Redesigning a nanobody against a bacterial GTP-eEF1A C-terminal domain-containing protein, one step at a time

The surface covered by this binder is a mostly hydrophobic face of β-strands, with loops and a few polar residues around it. It belongs to a GTP-eEF1A C-terminal domain-containing protein from a Burkholderiaceae bacterium, and the chain used here may be only one domain of it. The binder is a nanobody, a single antibody domain that reaches its target mainly through three loops, CDR1, CDR2 and CDR3. Every structure here, and every gain, loss or tie in binding, was computed, not measured.

Target sequence: MNKDSHLKASSELNVNIAWLDREAFNPKKKYILRQGTTETFAKLTVDSKIDLETLEDYKSSEMRMNEIGYATLKMAKPILNDDYTYINKLGALVLIDPITHQTSAALMIKG
Starting binder sequence: QVQLVESGGGLVQPGRSLRLSCAASGYSGGFLLMAWYRQAPGKQRELVASITITGKTYYADSVKGRFTISRDNGKNTVYLQMNSLKPEDTAVYYCNVFRSRYWGQGTQVTVSS

Residues are numbered sequentially along each chain, not by an antibody scheme. In the starting model, the binder's Leu32 and Leu33 (CDR1) and Phe98 (CDR3) covered the hydrophobic strands, around the target's Ile17, Ala18, Ile50, Leu55, Ile68 and Met108. Arg99 (CDR3) formed a salt bridge with the target's Asp57, and Thr54 (CDR2) hydrogen-bonded to its Asn66. Each step below was tried on the running best, the best design up to that point.

Step 1. Two CDR1 residues were changed together. Tagged p.Tyr27Ser/p.Leu32Tyr, the binder was predicted to bind the target far less readily, so the start remained the running best. Tyr27 had rested on the target's Ile87 and Met108 and hydrogen-bonded to the backbone of Leu107, while Leu32 sat among Asn16, Ile17, Ala18, Ala106 and Met108. The model could not place either new side chain reliably. Tyrosine's extra size and polarity may suit Leu32's hydrophobic surroundings poorly, but the pair does not separate the two changes.

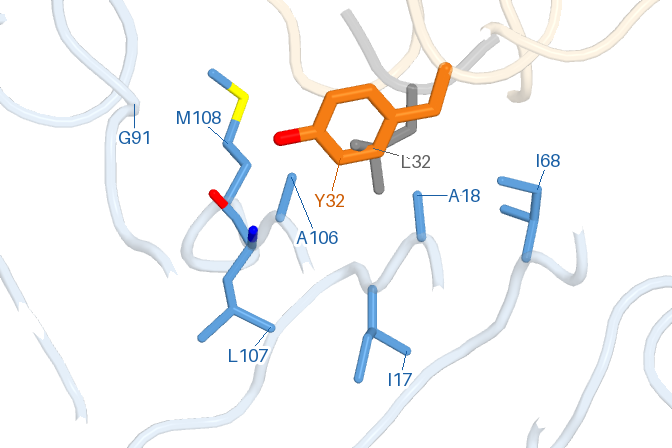
Close-up of p.Leu32Tyr, with the old side chain in gray, the new one in orange and target residues including Ile17, Ala18, Ala106 and Met108 in blue. The close-ups each come from a single predicted structure, whose polar contacts are dashed; the description keeps to bonds found in a majority of the models.

Step 2. One change fell in CDR1 and one in CDR2. Predicted binding after p.Phe31Tyr/p.Thr52Met was on par with that of the running best, and the pair was not carried forward. Tyr31 stayed against the target's Met108, as Phe31 had. Met52 kept Thr52's contact with Leu52 but exchanged Ile68 for Asn66 and Glu67. Elsewhere, Tyr27 lost its hydrogen bond to Leu107 and Leu33 its contact with Ile68. Tyrosine keeps the aromatic ring of phenylalanine, which may be why position 31 tolerated it.

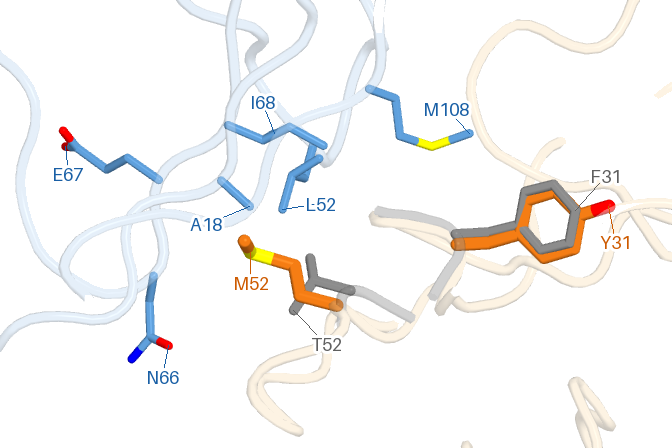
Close-up of p.Phe31Tyr and p.Thr52Met, with the target's Leu52, Asn66, Glu67, Ile68 and Met108 among the residues drawn.

Step 3. Here CDR1 took one change and CDR2 two. Relative to the running best, p.Leu32Val/p.Ile53Met/p.Tyr58Trp weakened the predicted association with the target, and the set was dropped. Leu32 had its broad hydrophobic contacts, Ile53 only grazed the target's Ala18, Leu20 and Ala106, and Tyr58 lay on Leu52 and Glu53. None of the three replacements had a dependable modelled position. Valine is smaller than leucine and may fill the space at 32 less well, though the blame cannot be divided among three changes.

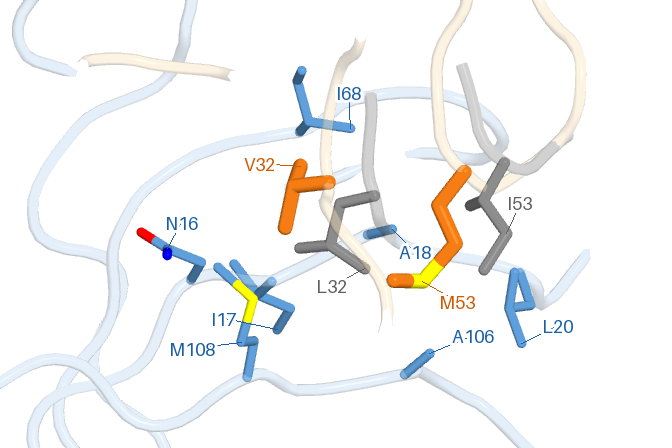
Close-up of p.Leu32Val and p.Ile53Met, with the target's Asn16, Ile17, Ala18, Leu20, Ala106 and Met108 among the residues drawn.

Step 4. This was a single change in CDR1. The p.Leu32Pro variant, modelled in complex with the target, was seemingly a weaker binder, and it was left behind. Pro32 still met the target's Ala18 and Met108 and added Ile68, but lost Asn16, Ile17 and Ala106. Farther off, Lys56 came away from Leu52. The likely reason is that proline's smaller side chain covers less of this patch.

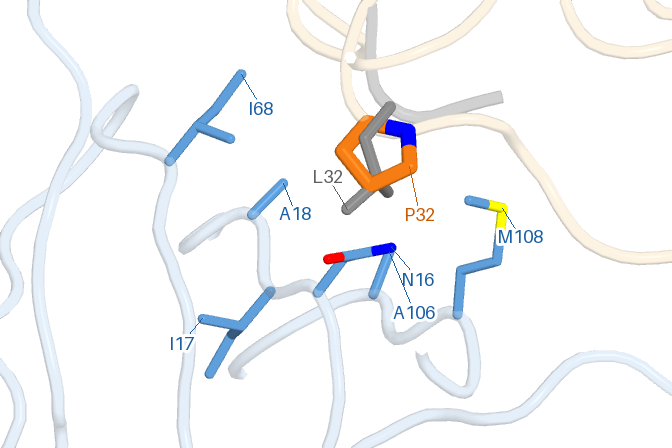
Close-up of p.Leu32Pro, with the target's Asn16, Ile17, Ala18, Ile68, Ala106 and Met108 drawn.

Step 5. A single CDR3 residue was changed. With p.Phe98Trp, the predicted affinity of the binder for the target fell, so Phe98 stayed. Trp98 kept all of Phe98's contacts, with the target's Asn16, Ile50, Ile68 and Tyr70, then added Gly69 and hydrogen bonds to Asn16 and Tyr70. Meanwhile Tyr27 lost its hydrogen bond to Leu107, and Leu32 its contact with Ala106. Tryptophan's greater bulk may have disturbed the neighboring loop more than its new contacts repaid.

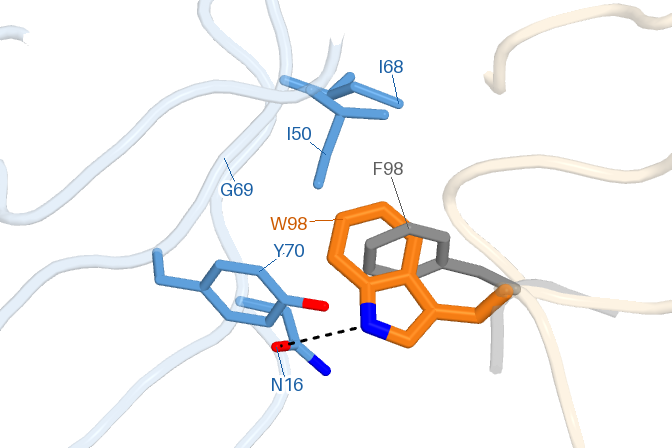
Close-up of p.Phe98Trp, with the target's Asn16, Ile50, Ile68, Gly69 and Tyr70 drawn.

Step 6. One change was in CDR2 and the other in CDR3. Following p.Thr52Ile/p.Arg99Lys, the binder–target complex showed improved predicted binding, and this pair became the running best. Ile52 kept the target's Leu52 and Ile68 and added Asn66. Lys99 held the salt bridge with Asp57 and the hydrogen bond to the backbone of Leu55, but gave up Arg99's bond to Tyr70. Isoleucine is more hydrophobic than threonine and may suit Leu52 and Ile68 better, although the pair leaves each change's share unknown.

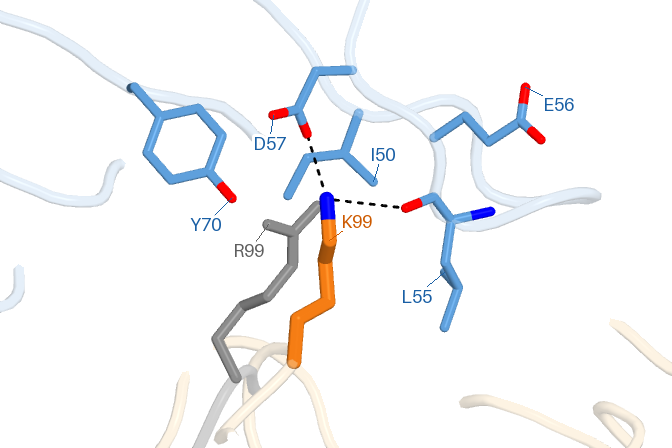
Close-up of p.Arg99Lys, with the target's Ile50, Leu55, Glu56, Asp57 and Tyr70 drawn.

Step 7. Two CDR1 residues were changed on this new background. Tagged p.Gly29Tyr/p.Leu32Pro, the binder was predicted to bind the target less readily, and the running best stood. Gly29 had shared a backbone-to-backbone hydrogen bond with the target's Lys89; Tyr29 lost it and merely skimmed Ala92. Pro32 kept Ala18 and Met108 but lost Asn16, Ile17, Ala106 and Leu107. The shrunken contact at 32 fits the result for proline alone in step 4, though Tyr29 may also have contributed.

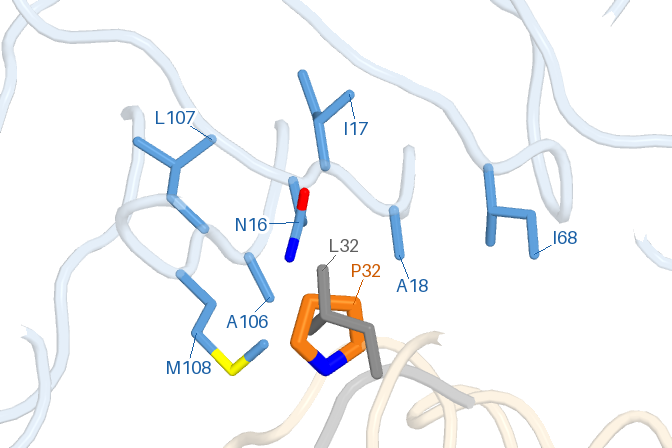
Close-up of p.Leu32Pro, with the target's Asn16, Ile17, Ala18, Ala106, Leu107 and Met108 among the residues drawn.

Step 8. This change sat in the middle of CDR1. Predicted binding after p.Gly30Ser was on par with that of the running best, and glycine was kept. Both Gly30 and Ser30 came only marginally near the target's Met108. With so little contact to begin with, a small polar side chain probably had little to alter.

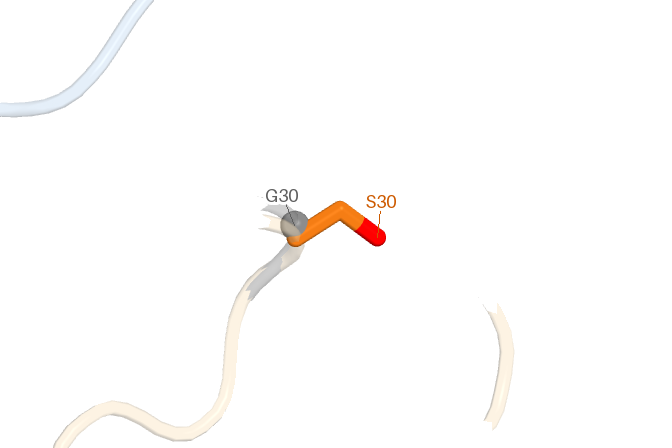
Close-up of p.Gly30Ser, where no target residue is close enough to be drawn.

Step 9. The change was at the start of CDR1. Relative to the running best, p.Gly26Ser did not alter the predicted association with the target, and it was not adopted. Gly26's backbone had bonded to the target's Asn88 in the starting model, but in the running best the residue had no lasting contact. Ser26 only brushed Thr85 and Tyr86, so this position seems to lie at the margin of the interface.

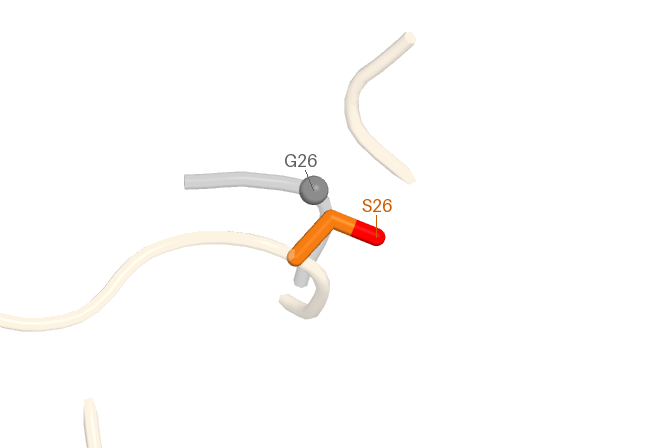
Close-up of p.Gly26Ser, where no target residue is close enough to be drawn.

Step 10. A single CDR2 residue was changed. The p.Tyr58Asn variant, modelled in complex with the target, was seemingly no different as a binder, and tyrosine was retained. Asn58 rested on the same two target residues as Tyr58, Leu52 and Glu53. An aromatic ring therefore appears unnecessary for this contact.

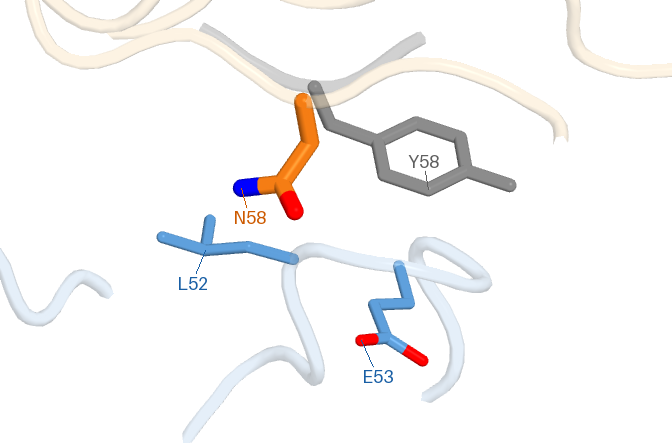
Close-up of p.Tyr58Asn, with the target's Leu52 and Glu53 drawn.

Step 11. Two neighboring CDR1 leucines were changed. With p.Leu32Lys/p.Leu33Ile, the predicted affinity of the binder for the target fell sharply, and the pair was discarded. Leu32 had touched the target's Asn16, Ile17, Ala18, Ala106, Leu107 and Met108, and Leu33 had touched Leu55. Neither replacement could be positioned with any certainty. Placing lysine's positive charge in such hydrophobic surroundings is a plausible cause, but Ile33 changed at the same time.

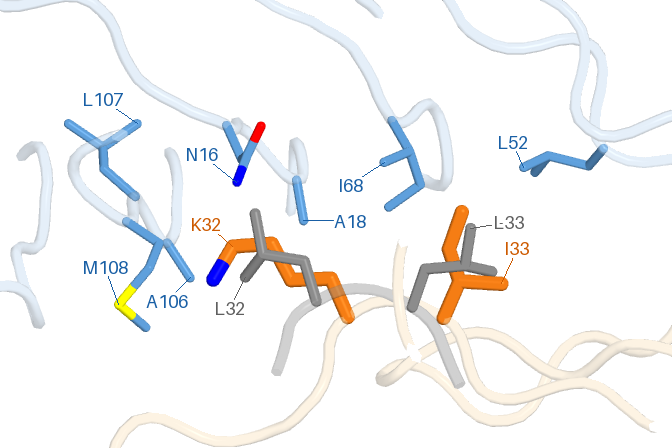
Close-up of p.Leu32Lys and p.Leu33Ile, with the target's Asn16, Ala18, Leu52, Ile68, Ala106 and Met108 among the residues drawn.

Step 12. Three CDR1 glycines were replaced at once. Following p.Gly26Leu/p.Gly29Ser/p.Gly30Leu, the binder–target complex showed unchanged predicted binding, and the glycines stayed. Leu26 found no lasting contact. Ser29 lost Gly29's backbone bond to the target's Lys89, while Leu30 settled against Ala92 and Met108. Nearby, Tyr27 lost Met108 and Leu32 lost Leu107. Leu30's added hydrophobic contact may have offset these losses.

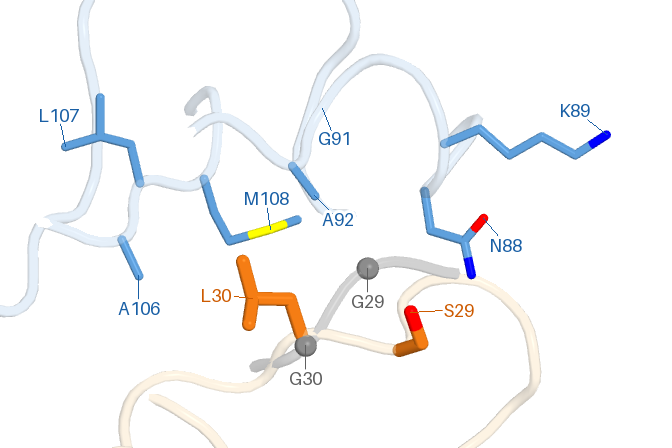
Close-up of p.Gly29Ser and p.Gly30Leu, with the target's Asn88, Lys89, Ala92, Leu107 and Met108 among the residues drawn.

Step 13. One change was in CDR1, and the other returned arginine to CDR3. Tagged p.Phe31Ser/p.Lys99Arg, the binder was predicted to bind the target less readily, and neither change was kept. Phe31's slight contact with the target's Met108 vanished with Ser31. Arg99 preserved the salt bridge with Asp57 and the bond to Leu55's backbone, and regained Tyr70. Losing the aromatic ring at 31 may have hurt, but the pair does not isolate it.

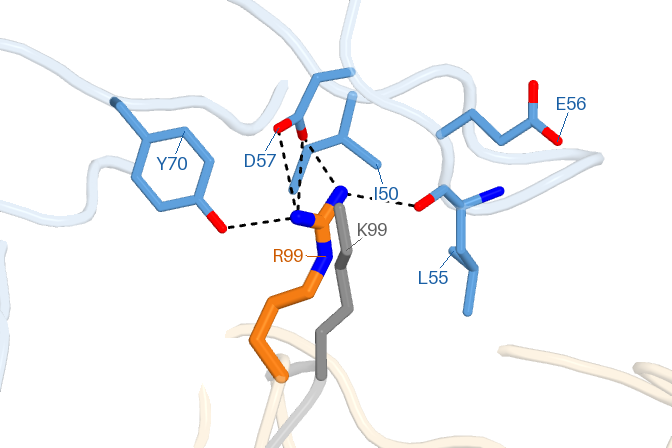
Close-up of p.Lys99Arg, with the target's Ile50, Leu55, Glu56, Asp57 and Tyr70 drawn.

Step 14. Two changes fell in CDR2 and one in CDR3. Predicted binding after p.Thr54Ser/p.Thr57Ala/p.Phe98Leu was better than that of the running best, so the trio was carried forward. Ser54 kept Thr54's hydrogen bond to the target's Asn66, and position 57 had no lasting contact before or after. Leu98 kept Asn16 and gained Met108, but left Ile50, Ile68 and Tyr70. Ser50 also gained a hydrogen bond to Leu52's backbone. Leucine may ease crowding while staying hydrophobic, though the three changes share the credit.

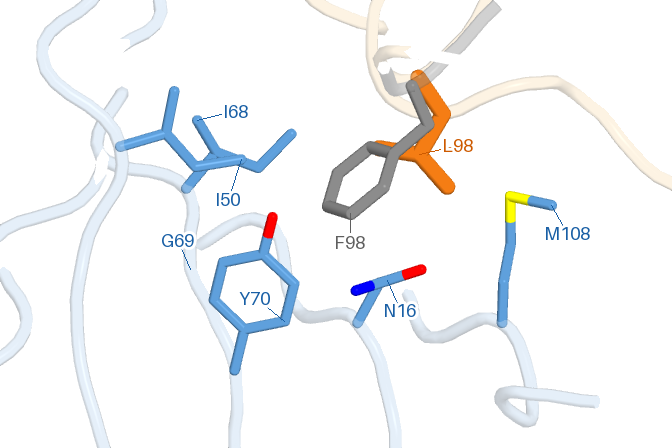
Close-up of p.Phe98Leu, with the target's Asn16, Ile50, Ile68, Gly69, Tyr70 and Met108 drawn.

Step 15. One CDR1 residue and two in CDR2 were changed. Relative to the running best, p.Leu33Met/p.Ser50Trp/p.Tyr58Val weakened the predicted association with the target, and the set was dropped. Met33 lost the target's Leu55 and only grazed Ile68. Trp50 kept Ser50's bond to Leu52's backbone and added contacts with Leu52 and Leu55; Val58 stayed on Leu52. However, Ile52 lost Leu52 and Leu98 lost Met108. The bulk of Trp50 may have displaced its neighbors.

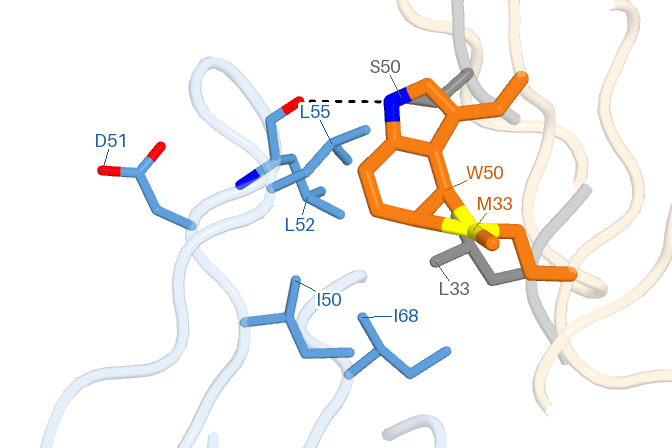
Close-up of p.Leu33Met and p.Ser50Trp, with the target's Ile50, Asp51, Leu52, Leu55 and Ile68 drawn.

Step 16. Two CDR2 residues were changed, and phenylalanine returned to CDR3. The p.Ile52Thr/p.Tyr58Asn/p.Leu98Phe variant, modelled in complex with the target, was seemingly a weaker binder, and it was not kept. Thr52 held the target's Leu52 but exchanged Asn66 for Ile68, and Asn58 stayed on Leu52. Phe98 recovered Ile50, Ile68 and Tyr70 at the cost of Met108. Since Asn58 alone had been neutral in step 10, suspicion falls on the less hydrophobic Thr52 or the larger Phe98, without deciding between them.

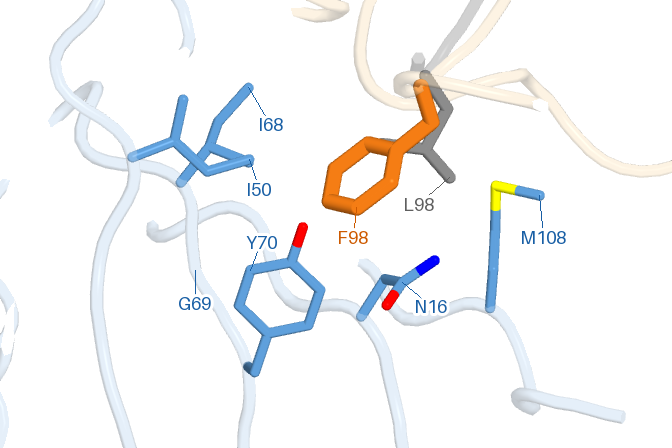
Close-up of p.Leu98Phe, with the target's Asn16, Ile50, Ile68, Gly69, Tyr70 and Met108 drawn.

Step 17. Phenylalanine was tried again in CDR3, beside a different CDR2 change. With p.Ile52His/p.Leu98Phe, the predicted affinity of the binder for the target fell, and the running best stood. His52 gained contacts, reaching the target's Ala18, Glu67 and Ile68 as well as Leu52 and Asn66, with hydrogen bonds to the backbones of Asn66 and Glu67. Phe98 made the same exchange as in step 16, and Lys99 lost a bond to Tyr70. Histidine's polarity may be costly beside Leu52 and Ile68, but Phe98 is an equally open explanation.

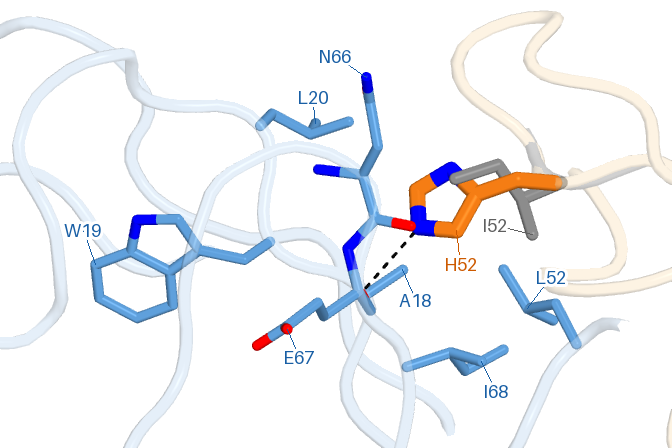
Close-up of p.Ile52His, with the target's Ala18, Leu52, Asn66, Glu67 and Ile68 among the residues drawn.

Step 18. A single CDR1 residue was changed. Following p.Leu33Ile, the binder–target complex showed impaired predicted binding, and leucine was kept. Ile33 held the target's Leu55 and even added Ile50 and Ile68, while Leu32 lost Leu107. The contacts do not account for the decline; the different shape of isoleucine may simply fit less well.

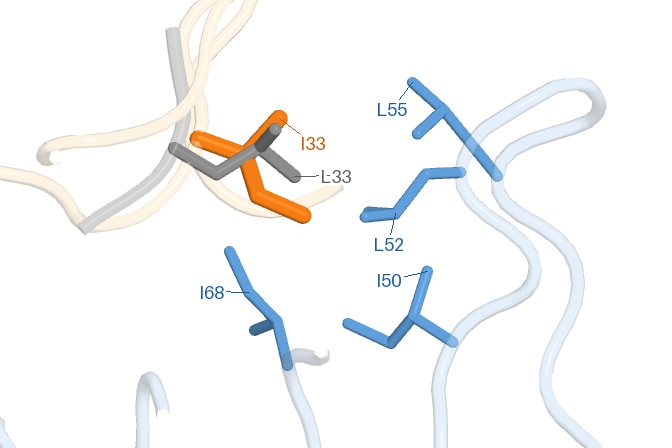
Close-up of p.Leu33Ile, with the target's Ile50, Leu52, Leu55 and Ile68 drawn.

Step 19. This was a single change in CDR1. Tagged p.Tyr27Lys, the binder was predicted to bind the target more readily, and it became the running best. Tyr27 had touched the target's Asn88 and Met108, whereas Lys27 made no lasting contact. Elsewhere, Gly29's backbone bonded to Asn16, Ile52 regained Ile68 and Ile53 reached Leu90, while Leu32 lost Ala18 and Leu98 lost Met108. This mix of gains and losses does not clearly explain the improvement.

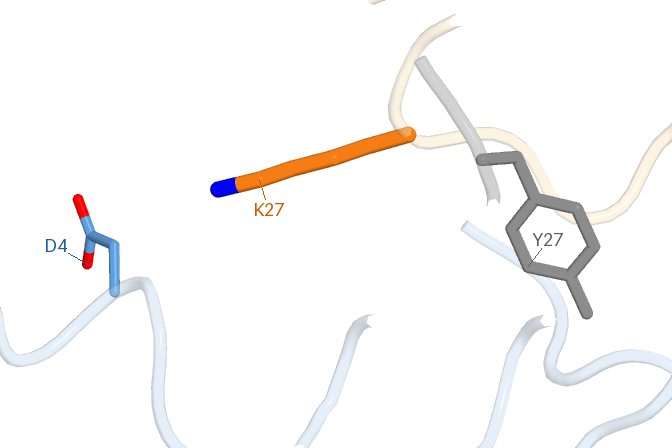
Close-up of p.Tyr27Lys, with the old binder laid onto the new pose and the target's Asp4 drawn.

The design from step 19 was the best overall, and its predicted binding was far better than that of the start. It carries p.Tyr27Lys/p.Thr52Ile/p.Thr54Ser/p.Thr57Ala/p.Phe98Leu/p.Arg99Lys.

Final binder sequence: QVQLVESGGGLVQPGRSLRLSCAASGKSGGFLLMAWYRQAPGKQRELVASIIISGKAYYADSVKGRFTISRDNGKNTVYLQMNSLKPEDTAVYYCNVLKSRYWGQGTQVTVSS

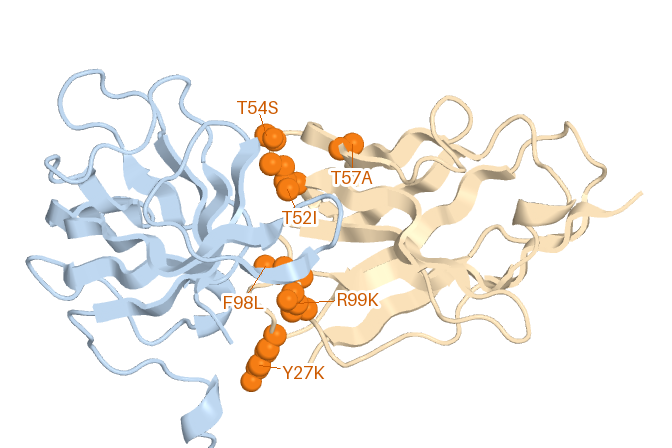
The whole final complex, with the target in pale blue, the binder in pale orange and the side chains that differ from the start shown as orange spheres.

What this target wants from a binder, as far as the predictions go, is a hydrophobic center with a few well-placed polar contacts. They favor leucine at 32, facing Ile17, Ala106 and Met108: proline alone was worse, and tyrosine, valine and lysine all appeared in weaker combinations. They also favor leucine at 33, since isoleucine alone was worse. Position 98 should be hydrophobic but not oversized. Tryptophan alone lowered predicted binding, while the preference for leucine over phenylalanine rests on combined changes.

At 99, a positive charge to pair with Asp57 was present in every design, with lysine tentatively preferred to arginine. Isoleucine at 52 suits Leu52 and Ile68, again on combined evidence, and a small hydroxyl side chain at 54 keeps the bond to Asn66. Lysine at 27 beat tyrosine on its own, for reasons the contacts leave unclear.

Other positions look more forgiving. Serine at 26 or 30 and asparagine at 58 changed little, and tyrosine at 31 was tolerated alongside Met52. The predictions advise most strongly against disturbing Leu32, whether with charge, polarity or lost volume, and against assuming that more contacts mean tighter binding: Trp98 and Ile33 both added contacts and still fared worse.